Designing a minibinder against a DPANN nucleotidyltransferase family protein

The binder covers a surface where helices, strands and loops meet on the target, a nucleotidyltransferase family protein from the DPANN group. The starting design is a 67-residue minibinder that lays two helices across this mix of hydrophobic, polar and charged groups. All structures and outcomes here come from computer prediction, and none is measured in the laboratory.

Target sequence: MAYTEVKESNGKRYYYRVRSIRKGDEFRKVRIYLGKGLTKEELIAKSREADIKLNPEKRLKSLRKIIPEIKRTLSKNKIRRAGIFGSYARGEERKDSDIDILVEPPKGIGFKFAGIELELKRKLKKNVDLVSYNGISPFLKDKILNEEIRII

Starting binder: SEIAMLKAIKARYEARKRKLEAELKALMDGGLKSEEARKAFQIKLKGAFQANKIIEALQDEIDKLSQ

Backbone model:
């Protein structure tokens, strides 16, 4: 279930919406920043919006129209681990937003990686950015992986 | 040689990635509180990912030519 977390810094209140998610035998906490100095009405509205984004199963359902093509194309190219992150995973995508996909590419894929991006762009009619798990700097890893919606 | 040229190009992209990562860390340390900071973060993050894709592809080609 989701709840609101408040952090104080320098006399200002910063609000976060937090959800605990069971993944196998583990619990993980996913957080969305709501803002600072929010009125009661603003906090309620932002919490409702955040709760949609914090439910990975609901978010996966709303992504349903693009996921089958992504899975098919990635599997054809022997990619066996993939997840959506970025604006699409957070529910913040706009018409011109890239679809950000975190993948574990097979060794030696080389410049074929760009070919997979182009194939997906053509099929989905949206820009696609394939990002290697190996390319995530350690200081970013928790932020990105906590918002990731696994699809393979 | 071709391998030496690929290594030089790779080193250039590695330097670009390191610079972008330092800028990303600075933005994260600032808390990403403004819309401008969040937009700058996303632009630089995409740049770092692009540089890394090029680095990995160049390394794969170097490995292939070294066999």
């Amino acid at each position: 279930m989701a709840y609101t977390e408040v952090k104080e810094s320098n006399g200002k209140r910063y609000y976060y919406r937090v959800r605990s998610i069971r993944k196998g035998d583990e619990f993980r906490k996913v957080r969305i920043y709501l803002g600072k100095g929010l009125t009661k009405e603003e906090l309620i509205a932002k919490s409702r919006e955040a709760d949609i984004k914090l439910n990975p199963e609901k978010r996966l359902k709303s992504l349903r129209k693009i996921i089958p093509e992504i899975k098919r194309t990635l599997s054809k190219n022997k990619i066996r681990r993939a997840g959506i992150f970025g604006s699409y995973a957070r529910g913040e995508e706009r018409k011109d937003s890239d679809i950000d996909i975190l993948v574990e590419p097979p060794k030696g894929i080389g410049f074929k990686f760009a070919g997979i991006e182009l194939e997906l762009k053509r099929k989905l009619k949206k820009n696609v950015d394939l990002v290697s798990y190996n390319g995530i700097s350690p200081f970013l890893k928790d932020k990105i992986l906590n918002e990731e919606i696994r699809i393979i | 040689s071709e391998i030496a040229m690929l290594k030089a190009i790779k080193a250039r992209y590695e330097a670009r990635k390191r610079k972008l990562e330092a800028e990303l860390k600075a933005l994260m340390d600032g808390g990403l509180k403004s819309e401008e900071a969040r937009k700058a973060f996303q632009i630089k993050l995409k740049g770092a990912f692009q540089a890394n894709k090029i680095i990995e592809a160049l390394q794969d080609e170097i490995d292939k030519l070294s066999q």

Each variant is compared with its parent, the best design so far. Edits are always in the binder, and residues numbered above 67 always belong to the target.

1. What do Glu21→Leu and Leu24→Met in helix 1 do together with Phe41→Tyr in helix 2? Result: The variant is predicted to bind much more weakly. In the parent, Glu21 rests against target Ser137 and Phe139, Leu24 against Phe139, and Phe41 against Leu140. The variant has no reliable pose, so its contacts are unknown and no single edit can be blamed.

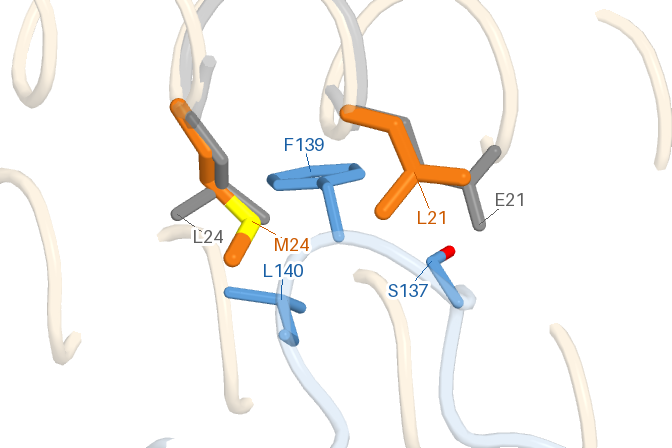
Glu21→Leu and Leu24→Met, overlaid on the parent's pose near Ser137, Phe139 and Leu140, with old side chains gray, new ones orange and target residues blue. Throughout, dashed lines are the polar contacts of just the one model drawn; the text counts only contacts that most of the models share.

2. How does the binder fare with Leu24→Met, Lys33→His in the connecting loop, and Phe49→Gln in helix 2? Result: Weaker binding is predicted. Leu24 originally touches target Phe139, Lys33 target Tyr14, and Phe49 the hydrophobic pair Phe85 and Val131. Polar glutamine may suit that pair poorly, but the pose is uncertain and the edits cannot be separated.

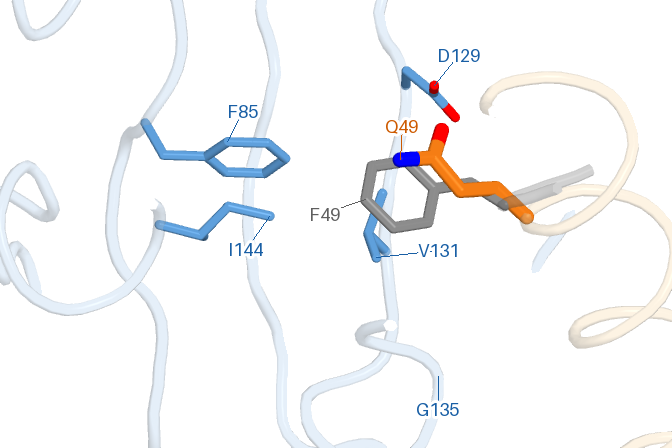
Phe49→Gln near target Phe85 and Val131.

3. What happens with Lys53→Arg in helix 2? Result: The edit is predicted to be tolerated, and the parent stays. Arginine keeps the packing on target Phe113 and the salt bridge to Glu117, but loses lysine's bonds to Asp129 and the Leu130 backbone. A new hydrogen bond from binder Lys17 to the Gly135 backbone may offset the loss.

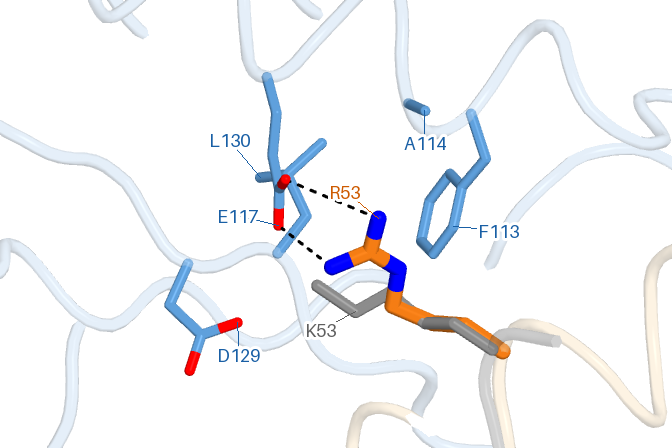
Lys53→Arg beside target Phe113, Glu117, Asp129 and Leu130.

4. What is the effect of Gln50→Lys in helix 2? Result: This variant is predicted to bind more tightly and becomes the parent. Neither side chain holds a steady target contact, although binder Phe41 gains one with Lys143. The added positive charge may complement nearby target Asp129, but the contacts alone do not explain the gain.

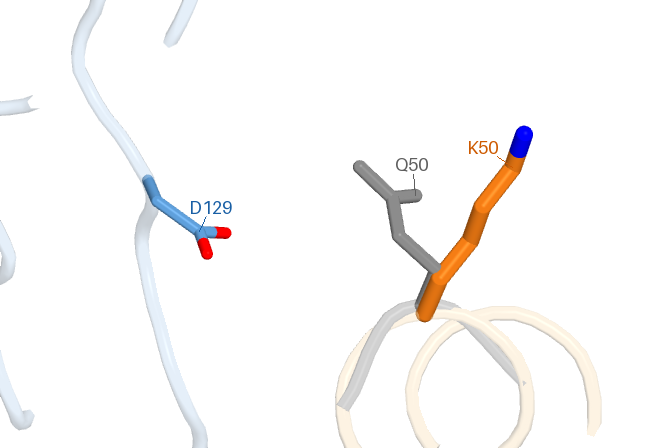
Gln50→Lys near target Asp129.

5. How does Asn52→Tyr in helix 2 affect the new parent? Result: It is predicted to be damaging. Asparagine touches target Gly135, and the larger ring also reaches Ile136. However, binder Asp60 loses its hydrogen bond to the Ile109 backbone, which suggests that fitting the ring here shifts the helix end.

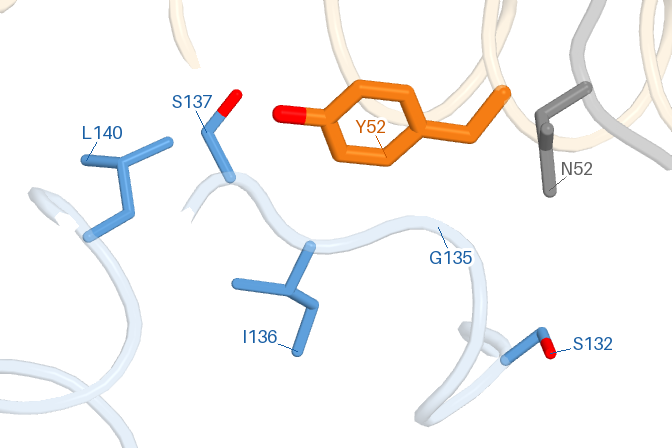
Asn52→Tyr near target Gly135 and Ile136.

6. What follows from Phe41→Leu? Result: Predicted binding is far weaker. The phenylalanine lies against target Leu140 and Lys143, whereas the leucine variant cannot be placed with confidence. Leucine is also hydrophobic, so the ring's size or flat shape probably matters.

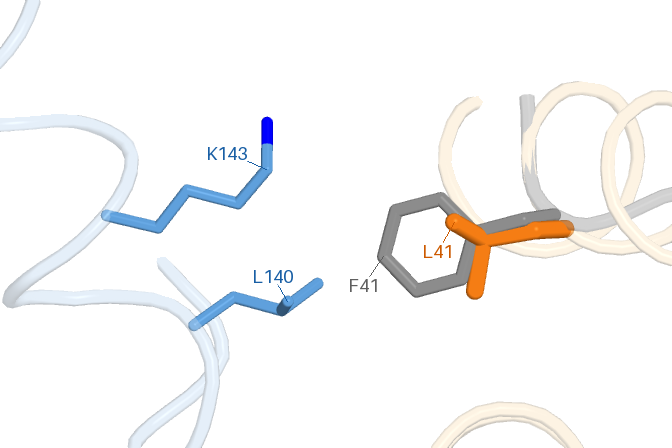
Phe41→Leu beside target Leu140 and Lys143.

7. What comes of combining Lys17→Asp in helix 1 with Phe49→His and Glu56→Gln in helix 2? Result: The set is predicted to be severely damaging. In the parent, Lys17 hydrogen-bonds to the target's Gly135 backbone and Glu56 to Ser132, while Phe49 sits among Phe85, Val131 and Ile144. Reversing a charge or making that hydrophobic contact more polar could each be costly, but no dependable pose emerges to distinguish them.

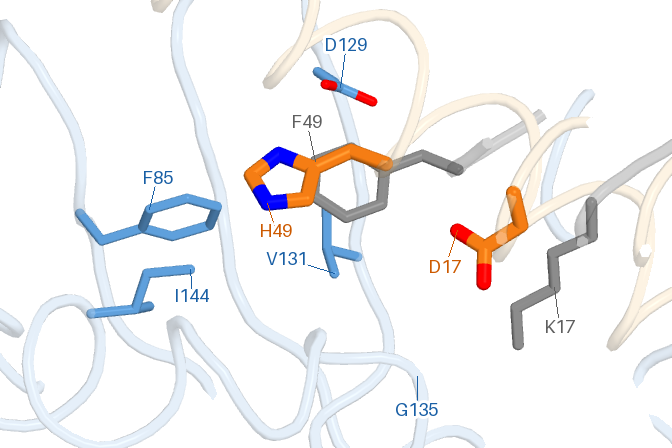
Phe49→His and Lys17→Asp, with target Phe85, Val131, Gly135 and Ile144.

8. What does Leu45→Phe do in helix 2? Result: The variant is predicted to bind far more weakly. Leucine nestles against target Leu140. A rigid aromatic ring may be too bulky for that space, though the model offers no trustworthy pose to confirm it.

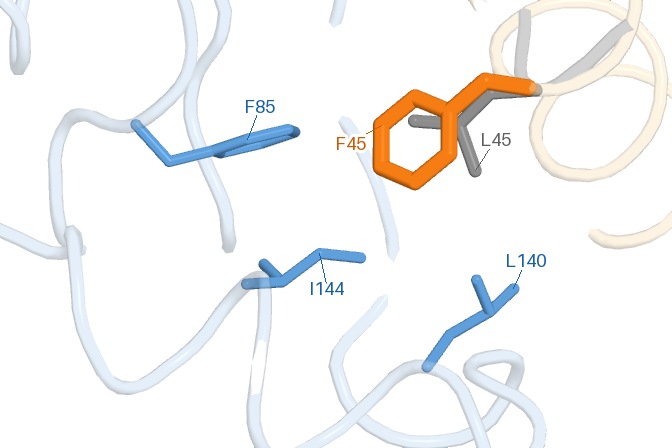
Leu45→Phe, overlaid on the parent's pose near target Phe85, Leu140 and Ile144.

9. How do Glu21→Asp, Phe49→Leu and Asn52→Tyr act together? Result: Much tighter binding is predicted, and all three edits pass into the new parent. Asp21 preserves the hydrogen bond to target Ser137 and the contact with Phe139. Leu49 keeps Phe85 and Val131, exchanging Ile144 for Gly135 and Ile136, and Tyr52 spreads across Ser132, Asn134 and Gly135. Elsewhere, binder Lys17 bonds to Ser137, Gln42 bonds to Arg90, and Leu45 moves from Leu140 to Ile144, while Lys46 loses a salt bridge to Asp129. Since Asn52→Tyr alone is predicted to be damaging, the smaller Leu49 may let the ring settle differently, but no edit can take sole credit.

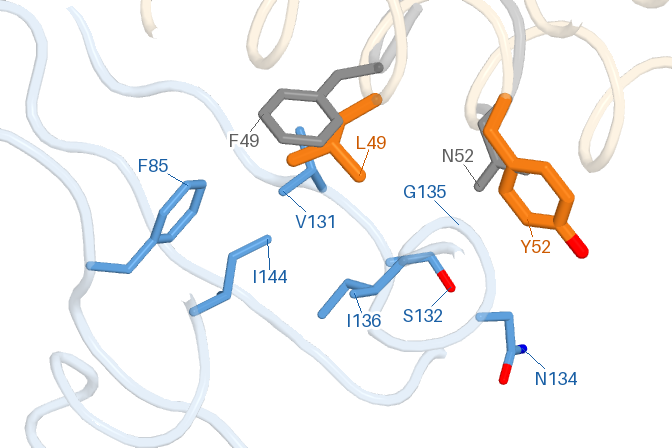
Phe49→Leu and Asn52→Tyr against target Phe85, Val131, Ser132, Asn134, Gly135 and Ile136.

10. What happens with Glu2→Ile and Met28→Leu in helix 1, plus Glu56→Met? Result: The combination is predicted to bind more weakly. Position 2 has no steady target contact either way, and position 28 moves from Phe139 to Lys143. Met56 trades hydrogen bonds with Ser132 and Asn134 for packing on Pro105 and Phe113, and binder Gln42 releases Arg90. The lost polar bonds are a plausible cause.

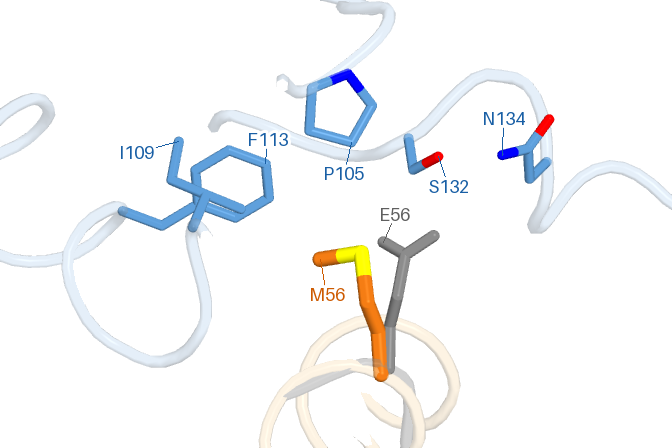
Glu56→Met among target Pro105, Phe113, Ser132 and Asn134.

11. What does Met28→Leu do alone? Result: Predicted binding is essentially unchanged, so the parent remains. Methionine leans on target Phe139, while the shorter leucine only grazes Phe139, Leu140 and Lys143. Close packing at this position appears to add little.

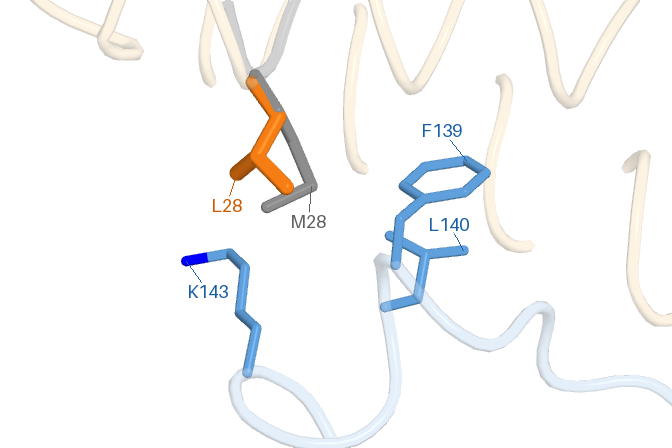
Met28→Leu near target Phe139, Leu140 and Lys143.

12. And Glu56→Met alone? Result: This edit is predicted to be damaging. Methionine touches target Phe113 and Ser132 but cannot replace the carboxylate's hydrogen bonds to Ser132 and Asn134. The bond from binder Lys17 to Ser137 also disappears. This spot seems to prefer a polar partner, which could account for the outcome of variant 10.

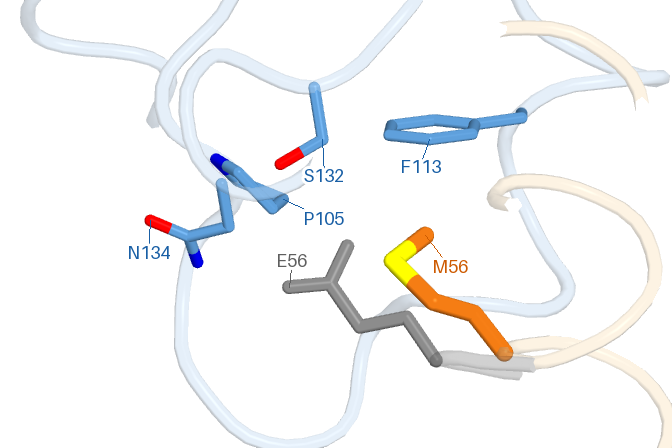
Glu56→Met near target Phe113, Ser132 and Asn134.

13. How does the binder respond to Leu32→Gln in the loop, with Leu45→His and Lys53→Glu? Result: Binding is predicted to be much weaker. Position 32 loses a faint contact with target Lys143, and His45 sets a polar ring against Leu140 and Ile144. Glu53 keeps Phe113 and bonds to the Ser132 backbone, but gives up Glu117, Asp129 and Leu130. Binder Lys17 also loses its hydrogen bonds. Charge repulsion at 53 and a poor fit at 45 may both contribute, despite new salt bridges from binder Lys46 and Lys50 to Asp129.

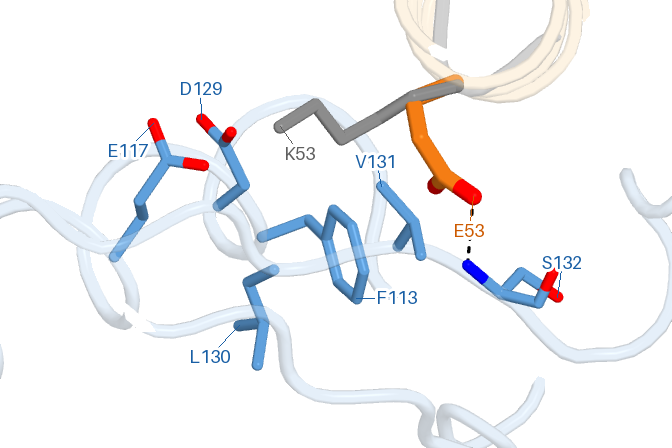
Lys53→Glu near target Phe113, Glu117, Asp129 and Ser132.

14. What about Glu35→His, Lys46→His and Lys53→Met, all in helix 2? Result: The set is predicted to be tolerated, without displacing the parent. Position 35 makes no lasting target contact. His46 replaces salt bridges to Asp98 and Asp100 with a hydrogen bond to Asp100. Met53 lies on Phe113, Val131 and Ser132, while binder Lys50 takes over the bonds to Glu117, Asp129 and the Leu130 backbone. That handover probably cushions the loss of Lys53.

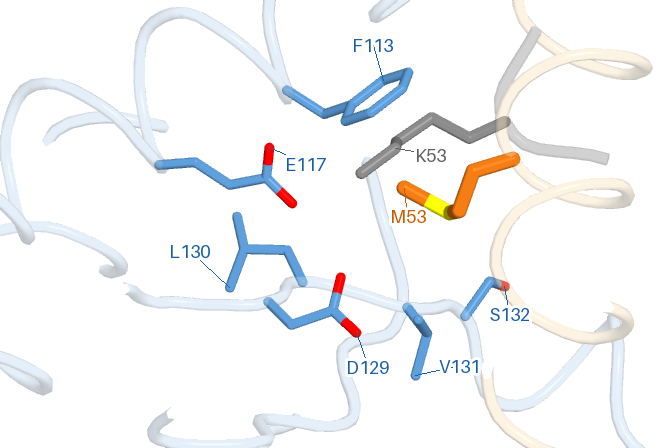
Lys53→Met near target Phe113, Glu117, Asp129 and Val131.

15. What is the effect of Gln42→Asp in helix 2? Result: The variant is predicted to bind more weakly. Glutamine hydrogen-bonds to target Arg90, but aspartate makes no steady contact, probably being too short despite its complementary charge. Neighboring contacts shift too, with binder Phe41 leaving Leu140 and Leu45 leaving Ile144 for Leu140.

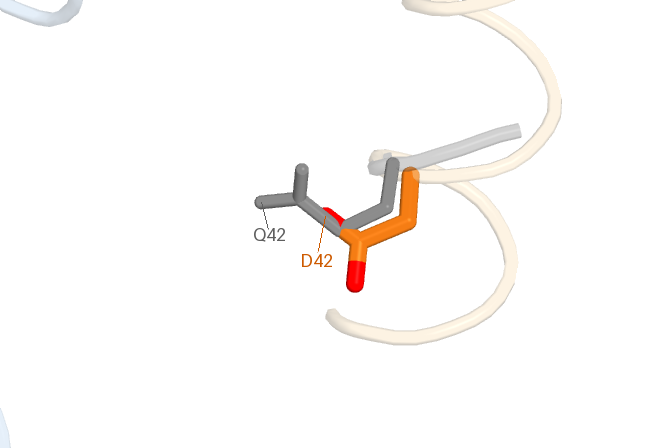
Gln42→Asp, with the parent binder overlaid on the new pose and no target residue close enough to draw.

16. What does Tyr52→Ser do? Result: It is predicted to be damaging. Serine hydrogen-bonds to the target's Gly135 backbone but no longer covers Ser132 and Asn134, and binder Lys17 and Leu49 lose contacts with Gly135. In this parent, the broad ring appears to be worth more than the new bond.

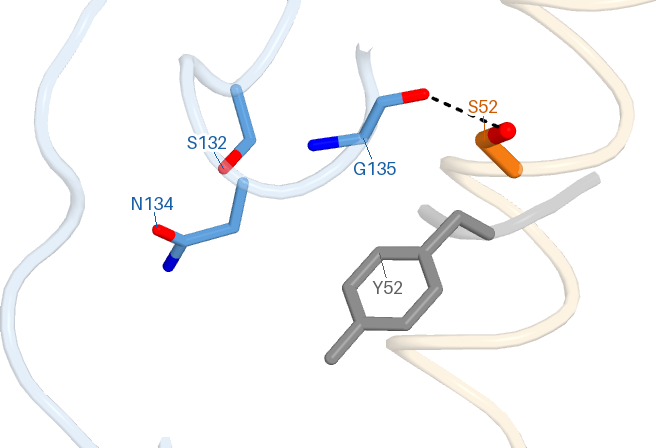
Tyr52→Ser beside target Ser132, Asn134 and Gly135.

The best design is variant 9, which carries Glu21→Asp, Phe49→Leu, Gln50→Lys and Asn52→Tyr. It has a confidently modelled interface and is predicted to bind much more tightly than the start.

Final binder: SEIAMLKAIKARYEARKRKLDAELKALMDGGLKSEEARKAFQIKLKGALKAYKIIEALQDEIDKLSQ

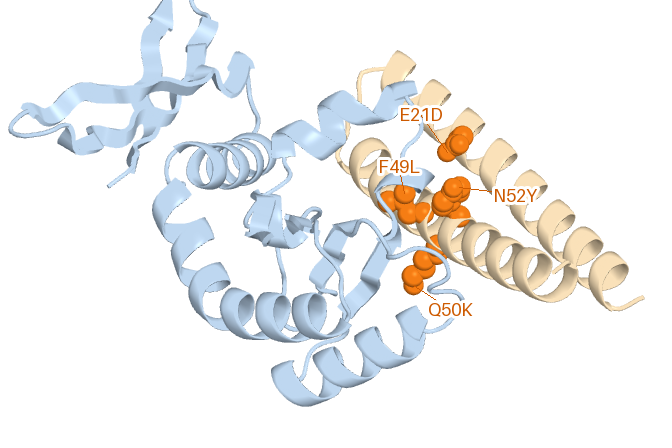
The whole final complex, with the target pale blue, the binder pale orange and side chains that differ from the start as orange spheres.

What does this target want from a binder? The predictions favor fitted hydrophobic side chains along helix 2: phenylalanine at 41 against target Leu140 and Lys143, leucine at 45 against Ile144, and leucine at 49 against Phe85 and Val131. Tyrosine at 52 is favored over Ser132, Asn134 and Gly135, though only in the design that also has Asp21 and Leu49.

Around this core, they favor positive charge from binder positions 50 or 53 near target Glu117 and Asp129, glutamine at 42 to reach Arg90, and glutamate at 56 for Ser132 and Asn134. Helix 1 supplies hydrogen bonds to Ser137 from Lys17 and Asp21 and packs around Phe139, where position 28 accepts methionine or leucine.

The edits to avoid are leucine at 41, phenylalanine at 45, aspartate at 42, serine at 52 and methionine at 56. Polar residues at 45 or 49 and an acid at 53 also look unfavorable, although these appear only alongside other edits.